Reshaping a nanobody against a Carnobacterium glyoxalase family protein

The surface this nanobody covers lies on a glyoxalase family protein from an unclassified Carnobacterium. It consists of strands rich in hydrophobic side chains, a glycine-asparagine loop, and a helix that mixes nonpolar and polar residues. All structures and binding effects described here come from computation, not from experiment.

Target sequence: MKNTINIGLYVENVEENASFWKQYLKAKEIERIELGNFVAITLEVSPYCHFQLLDIDFIREQSPEVADNKPSILIHTPIFAEIHDQLEKDHYYTGEYVYQGDFRTFNFKDNAGDYYAVREMN

Starting nanobody: QLQLVESGGGLVQAGGSLRLSCTASGSALIMGWFRQGPGKEREFVASINVKTGIPYYADSVKGRFTISRDNAKNTLYLQMNSLKSEDTAVYYCAAFTISASSYNYIHWGKGTRVTVSS

Here is the predicted structure of the unmutated complex.
């Protein structure tokens, strides 16, 4: 199966948000397109899951009905504690651990102020 | 499915002019031109914001090339003046779009060849 999921993330600063995901989620930049003042960056966050980062002001201008859509994303990862500790060290909003029986979760805000959830992979 | 069809390429003497056209079958957010010269990677030439009309140019073509668009005909133009041998390339029309029905945000034409003889 070769289906790929591309999740559009609309942010004020595409380059800075890409750097956030590369640093904390170890995302890999796999595509970049620049068309004048418009930039789009595609990050591989899993083998078949990508974040497509797009300038929110451009989306507001061209497709205002979707510009404020925010996907609800839960990240299952083996680097759970590493992400938490690094985000907290760097002063990003990082929620307390929530224990659900045998696994933990927390939420955080990325550098654009959007919420994400992380679940321990075990 | 967005289709882009280029035309207007050909052979021209250095210092001459050509106008490239690109007709799109649908809407785009940004349209532009890229080119690929012999043995080179594809490089950006010019783009235009479809809604505002604001253009952007690569440094190598500023002052010589003009991008424009006819909204009624859904046609993109590239006026190329003062052509140089280094402008020899296949010119590709490109369109950037965002839609629920597209998994590919950039669309390419098949290209039109420009050869500048010196």
């Amino acid at each position: 199966m070769k289906n790929t999921i591309n999740i559009g993330l609309y942010v004020e600063n595409v380059e800075e948000n890409a750097s956030f995901w590369k640093q904390y989620l170890k995302a890999k930049e796999i595509e970049r397109i620049e068309l004048g003042n418009f930039v789009a960056i595609t990050l591989e966050v899993s083998p078949y899951c990508h974040f497509q980062l797009l300038d929110i002001d451009f989306i507001r201008e061209q497709s205002p009905e979707v510009a404020d859509n925010k996907p609800s994303i839960l990240i299952h990862t083996p680097i759970f504690a590493e992400i938490h500790d690094q985000l907290e060290k760097d002063h990003y909003y990082t929620g307390e651990y929530v224990y659900q029986g045998d696994f933990r979760t927390f939420n955080f805000k990325d550098n654009a102020g959007d919420y994400y959830a992380v679940r321990e992979m075990n | 499915q967005l289709q882009l069809v280029e035309s207007g390429g050909g052979l021209v003497q250095a210092g001459g002019s050509l106008r490239l056209s690109c007709t799109a079958s649908g809407s785009a957010l940004i349209m532009g031109w890229f080119r690929q010269g012999p043995g080179k990677e594809r490089e950006f030439v010019a783009s235009i914001n479809v809604k505002t009309g604001i253009p952007y140019y690569a440094d190598s073509v500023k002052g010589r090339f003009t991008i424009s668009r006819d909204n009624a005909k859904n046609t993109l133009y590239l006026q190329m003046n003062s052509l140089k041998s280094e402008d020899t390339a296949v010119y590709y029309c490109a369109a950037f779009t965002i839609s629920a029905s597209s998994y590919n945000y950039i669309h390419w034409g098949k290209g039109t060849r420009v050869t500048v003889s010196s």

Numbering runs sequentially along each chain, without an antibody scheme. Every replacement is in the nanobody, and each candidate is compared with its parent, the best design so far.

What does I30N/N49S/Y56L/I106R do to the starting design? Predicted binding is greatly reduced. In the parent, I30 rests against target L35, F38 and F58, I106 touches target I33, and Y56 hydrogen-bonds to target N37. Polar side chains may suit the two hydrophobic sites poorly, but the candidate cannot be placed reliably, so its contacts are unknown.

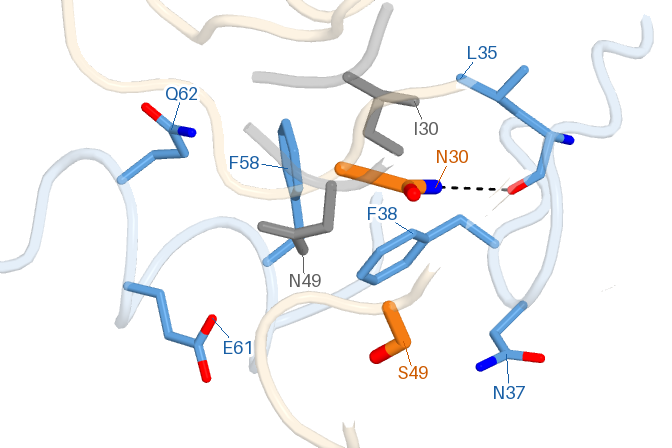
I30N and N49S near target L35, F38, F58 and E61, with old side chains gray, new ones orange and target residues blue. Dashes in these pictures mark polar contacts in a single prediction; the text counts only contacts that most of the models share.

What happens with L29A? It is predicted to stabilize the complex, and this candidate becomes the parent. Alanine touches F58 and Q62 on the target helix just as leucine does, so the extra bulk appears unnecessary. Elsewhere, N104 takes over from Y105 against target Q52, and I98 leaves target L54.

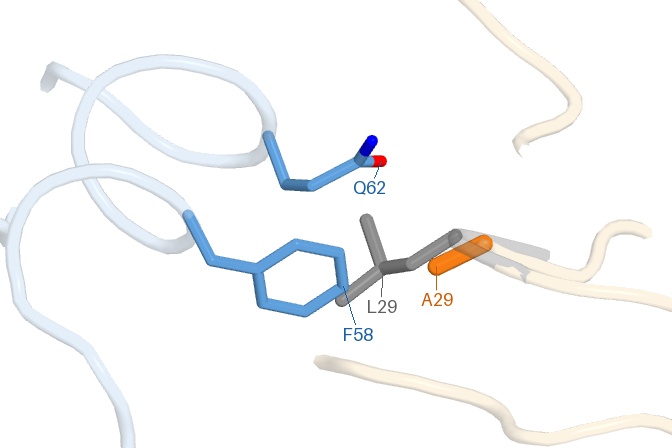
L29A beside target F58 and Q62.

How does Y56L fare? Predicted binding is reduced. Leucine still lies against target G36 and N37, but F96 loses target L54 and I98 loses target I59. A branched side chain may fit this loop less well than a flat one.

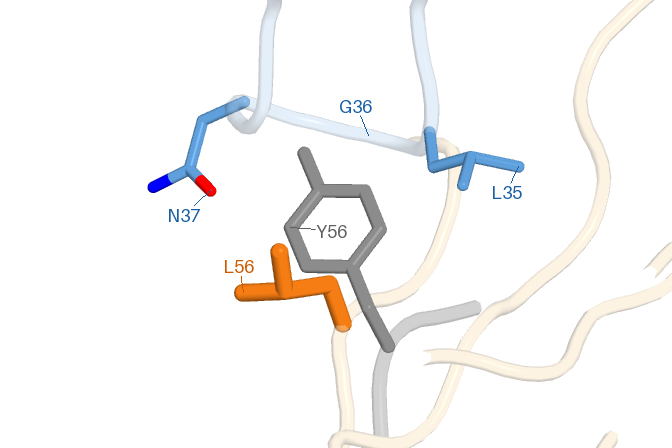
Y56L beside target L35, G36 and N37.

What is the effect of A29T? It is predicted to destabilize the complex. Threonine keeps alanine's contact with target Q62 but loses target F58. Its branched, partly polar side chain may sit less comfortably against the helix than a single methyl group.

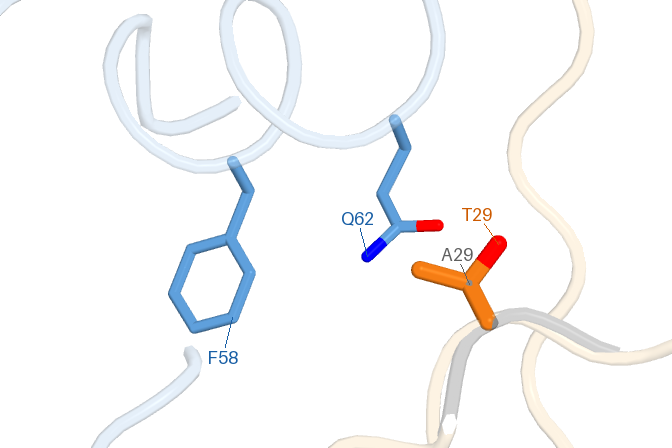
A29T beside target F58 and Q62.

What follows from I30W/Y56Q? Predicted binding is sharply reduced. Tryptophan retains target L35 but loses F38 and F58, while glutamine retains target G36 and loses N37. Nanobody F34 and F44 also part from target L35. The large indole may not fit where isoleucine does, although the two replacements are not tested separately.

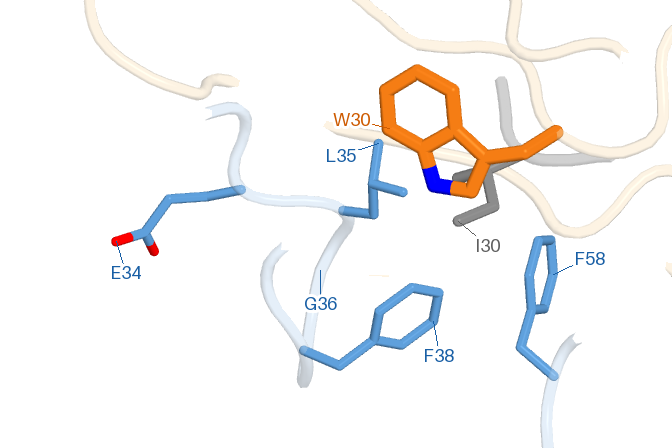
I30W with target L35, F38 and F58.

How does N49Q/T52V/Y56R/N104S compare with the parent? It is predicted to destabilize the complex severely. The replacements alter residues that hydrogen-bond to target E61 (N49) and Q52 (N104), and remove the ring lying on target G36 and N37. No dependable bound structure emerges to show which change matters.

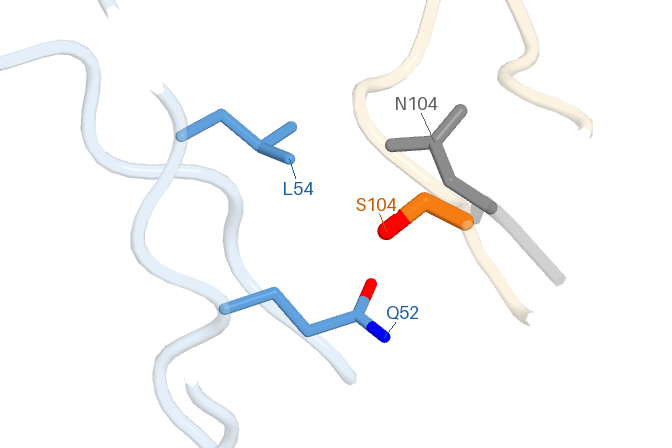
N104S near target Q52 and L54.

What about S47G/Y56L/A100S/S102G? Predicted binding is reduced. Position 47 gives up its light contact with target L35 and G36, and L56 stays on the loop. New backbone hydrogen bonds, from G102 to target Y10 and S99 to target S63, do not rescue a set that includes the already unfavorable Y56L.

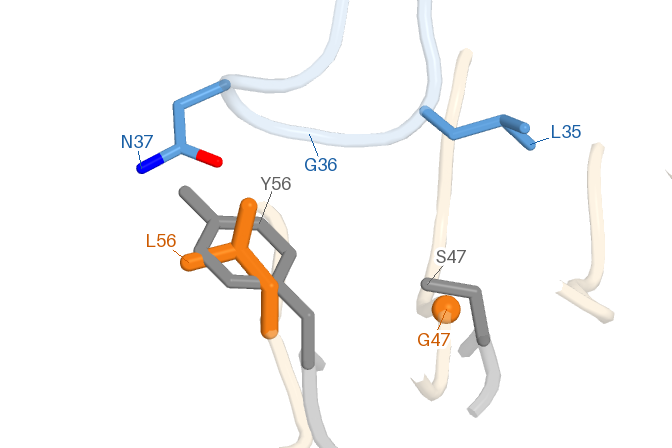
Y56L and S47G with target L35, G36 and N37.

How does the complex respond to S47F/Y56F/F96Y/N104D? The set is predicted to destabilize it. F47 settles against target L35, F56 remains on the loop, and D104 keeps a hydrogen bond to target Q52 but no longer packs there. Y96 loses target A40 and L54, perhaps because its hydroxyl is awkward among nonpolar side chains, though any of the replacements could contribute.

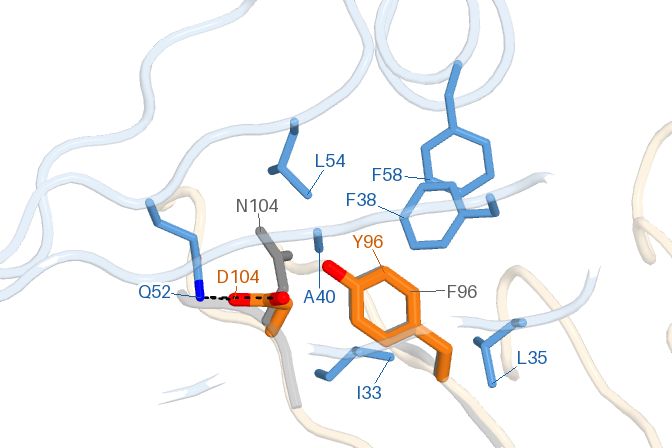
F96Y and N104D with target I33, F38, A40, Q52 and L54.

What does N49R change? Predicted binding is essentially unchanged. Arginine turns a hydrogen bond with target E61 into a salt bridge and also reaches target F58. The cost of ordering and desolvating a long charged side chain may cancel the gain. The parent keeps N49.

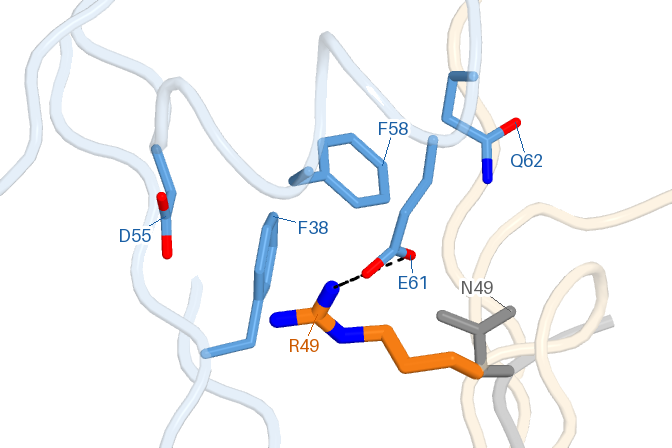
N49R near target F58 and E61.

Where does K51N/Y56N/I98F/A100G lead? It leaves predicted binding about the same and is not adopted. N51 hydrogen-bonds to target E61, whose backbone the lysine binds, and N56 exchanges packing on target N37 for a hydrogen bond. F98 adds target L54 to the helix contacts of isoleucine, while position 100 still has no stable partner. Gains and losses could be offsetting each other.

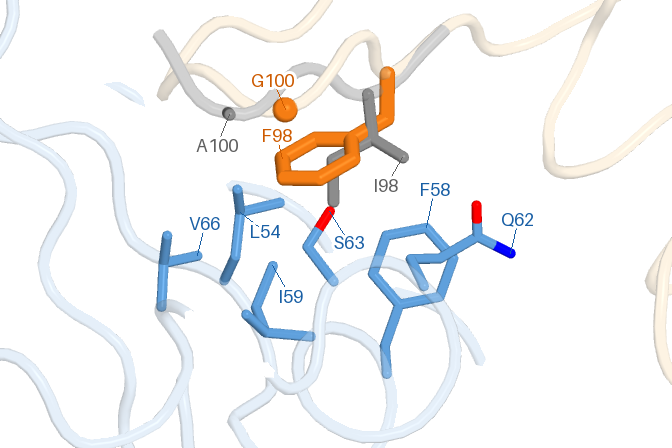
I98F and A100G with target L54, F58, I59 and Q62.

What comes of S102P? Predicted binding holds level, so the parent stays. Proline reaches target N6, whereas serine has no lasting contact, and Y105 engages target Q52. In exchange, I98 leaves target I59 and N104 stops packing against target Q52.

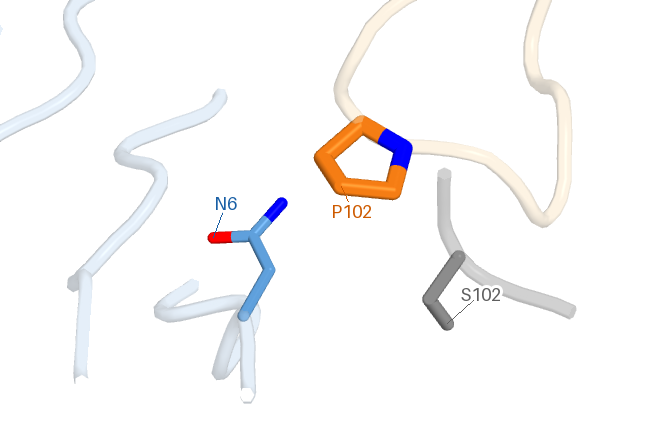
S102P near target N6, with the old nanobody laid onto the new pose.

How does Y56F fare by itself? There is no clear change in predicted binding, and Y56 is retained. Phenylalanine covers target G36 and N37 as tyrosine does, which suggests that the hydroxyl contributes little in this parent.

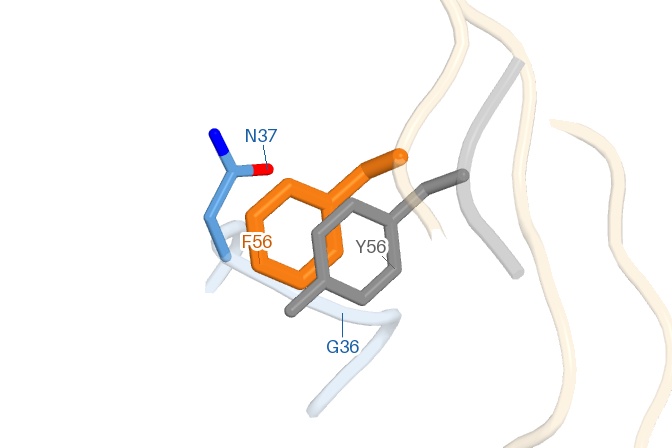
Y56F beside target G36 and N37.

What is the result of A100Q? Predicted binding is effectively unchanged, and the replacement is not kept. Neither side chain makes a persistent contact with the target, consistent with a position that contributes little to the interface.

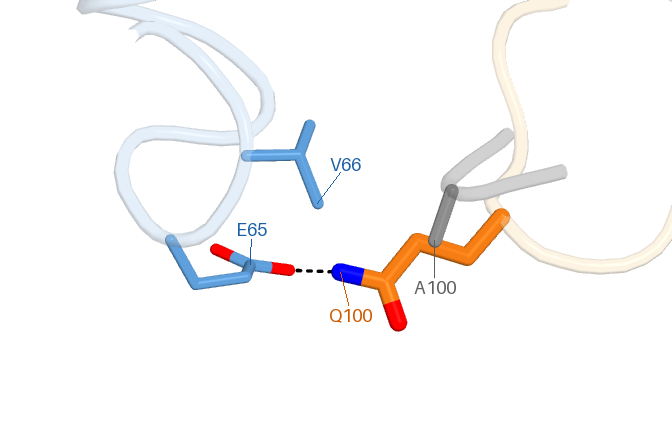
A100Q with target E65 and V66.

And Y56H? The complex is predicted to be about as stable as before, so the parent stands. Histidine preserves the contacts with target G36 and N37 and adds a hydrogen bond to the latter. Together with the phenylalanine and leucine results, this suggests that flatness matters more here than an extra hydrogen bond.

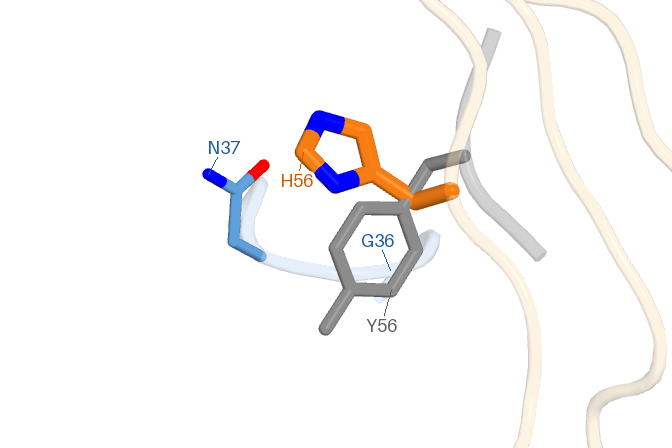
Y56H beside target G36 and N37.

What does I98L/Y105K do? Predicted binding is improved, and both replacements pass into the parent. Leucine meets target F58, I59 and Q62, as isoleucine does. Lysine only grazes target I33, replacing a tyrosine with no consistent contact. These contacts do not explain the gain or assign it to either replacement.

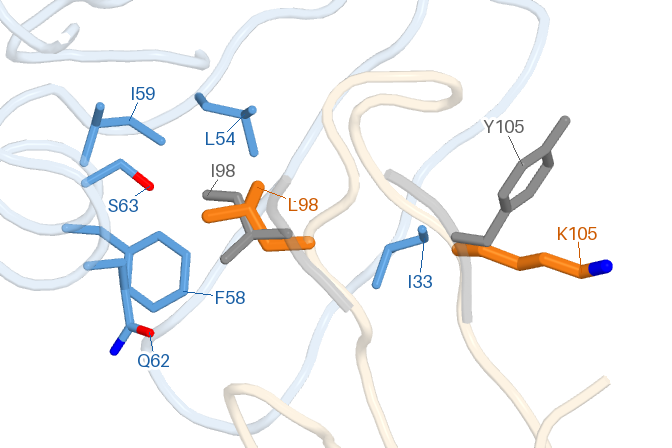
I98L and Y105K with target I33, F58, I59 and Q62.

How does N49Y/F96L/N104L/I106L compare? It is predicted to stabilize the complex and becomes the parent. F96 spans target I33, L35, F38 and F58, whereas L96 touches only F38. Meanwhile, position 104 goes from glancing contacts to packing against target F38, L54 and F58. Position 49 switches its hydrogen bond from target E61 to N37, and position 106 loosens against target I33 and L35. L104 may take over hydrophobic surface that the smaller L96 vacates, but the gain belongs to the set.

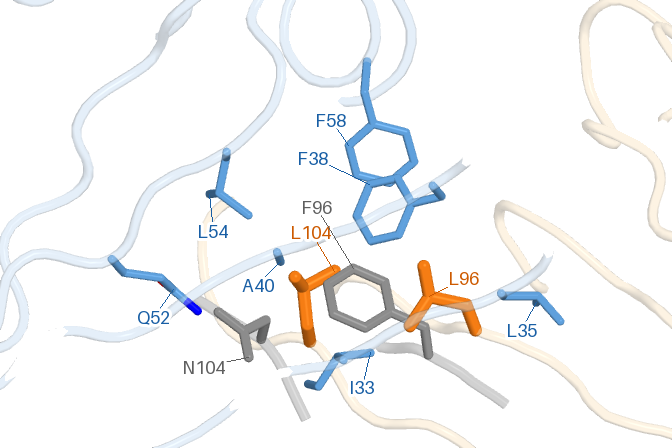
N104L and F96L with target I33, L35, F38, L54 and F58.

What happens with L96F/S101A? Predicted binding is reduced. The restored phenylalanine regains target I33 and F58, but L104 loses target F38 and L54 and meets A40 instead. Alanine also removes the hydrogen bond from S101 to target S63. Competition between positions 96 and 104, the missing bond, or both could be responsible.

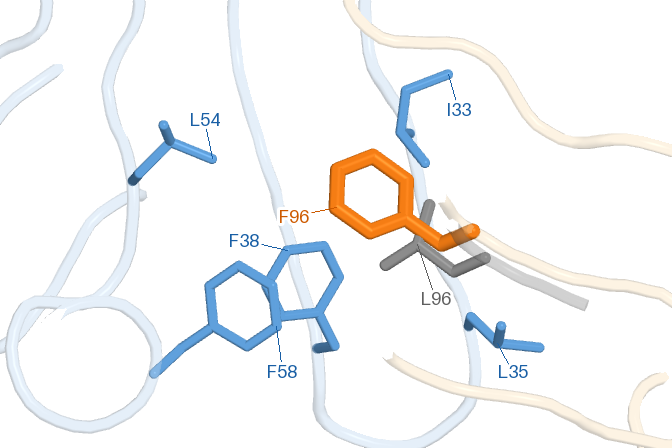
L96F with target I33, F38, L54 and F58.

What is the effect of I30Y/G32Y/T52Y/S101M? It is predicted to destabilize the complex strongly. Y30 leaves target L35 and hydrogen-bonds to target D55, while Y32 binds the backbone of target L35, a residue glycine only brushes. The nanobody shifts, and positions 49, 51, 52 and 101 lose their hydrogen bonds to target N37, E61 and S63. The added bulk plausibly pushes it out of register.

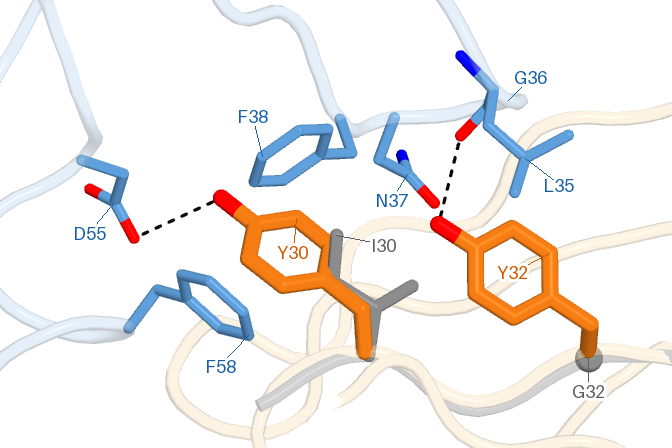
I30Y and G32Y with target L35, F38, D55 and F58, with the old nanobody laid onto the new pose.

The best design overall carries L29A/N49Y/F96L/I98L/N104L/Y105K/I106L. Its predicted binding is greatly improved over the start, and its interface is modelled with confidence.

Final nanobody: QLQLVESGGGLVQAGGSLRLSCTASGSAAIMGWFRQGPGKEREFVASIYVKTGIPYYADSVKGRFTISRDNAKNTLYLQMNSLKSEDTAVYYCAALTLSASSYLKLHWGKGTRVTVSS

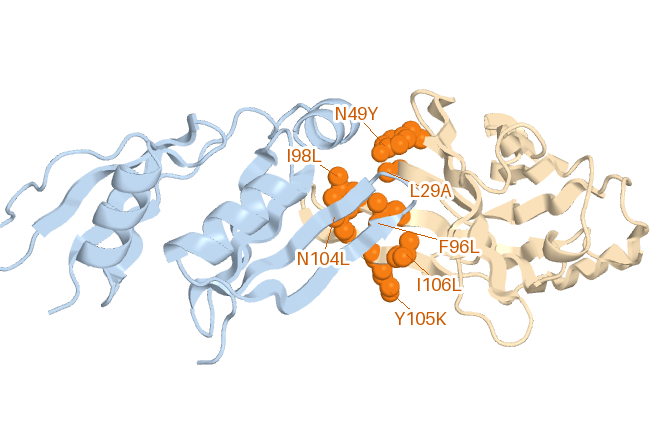
The final complex, with the target pale blue, the nanobody pale orange and side chains that differ from the start as orange spheres.

On this target, the predictions favor moderately sized aliphatic side chains over the hydrophobic patch of L35, F38, L54 and F58. Nanobody I30, L96, L98 and L104 cover it, with F34 and S47 also against target L35, and alanine is preferred to leucine or threonine at position 29. Around the patch, the model places hydrogen bonds from Y49 and Y56 to target N37, K51 and T52 to target E61, S101 to target S63, and the S102 backbone to target Q52.

The predictions also favor a flat side chain such as tyrosine, phenylalanine or histidine over leucine at position 56. They argue against polar or bulky aromatic residues at position 30, and against pairing F96 with L104, though both cautions rest on combined replacements. Added contacts alone do not reliably improve predicted binding, so a replacement is best judged by how it fits with the rest of the interface.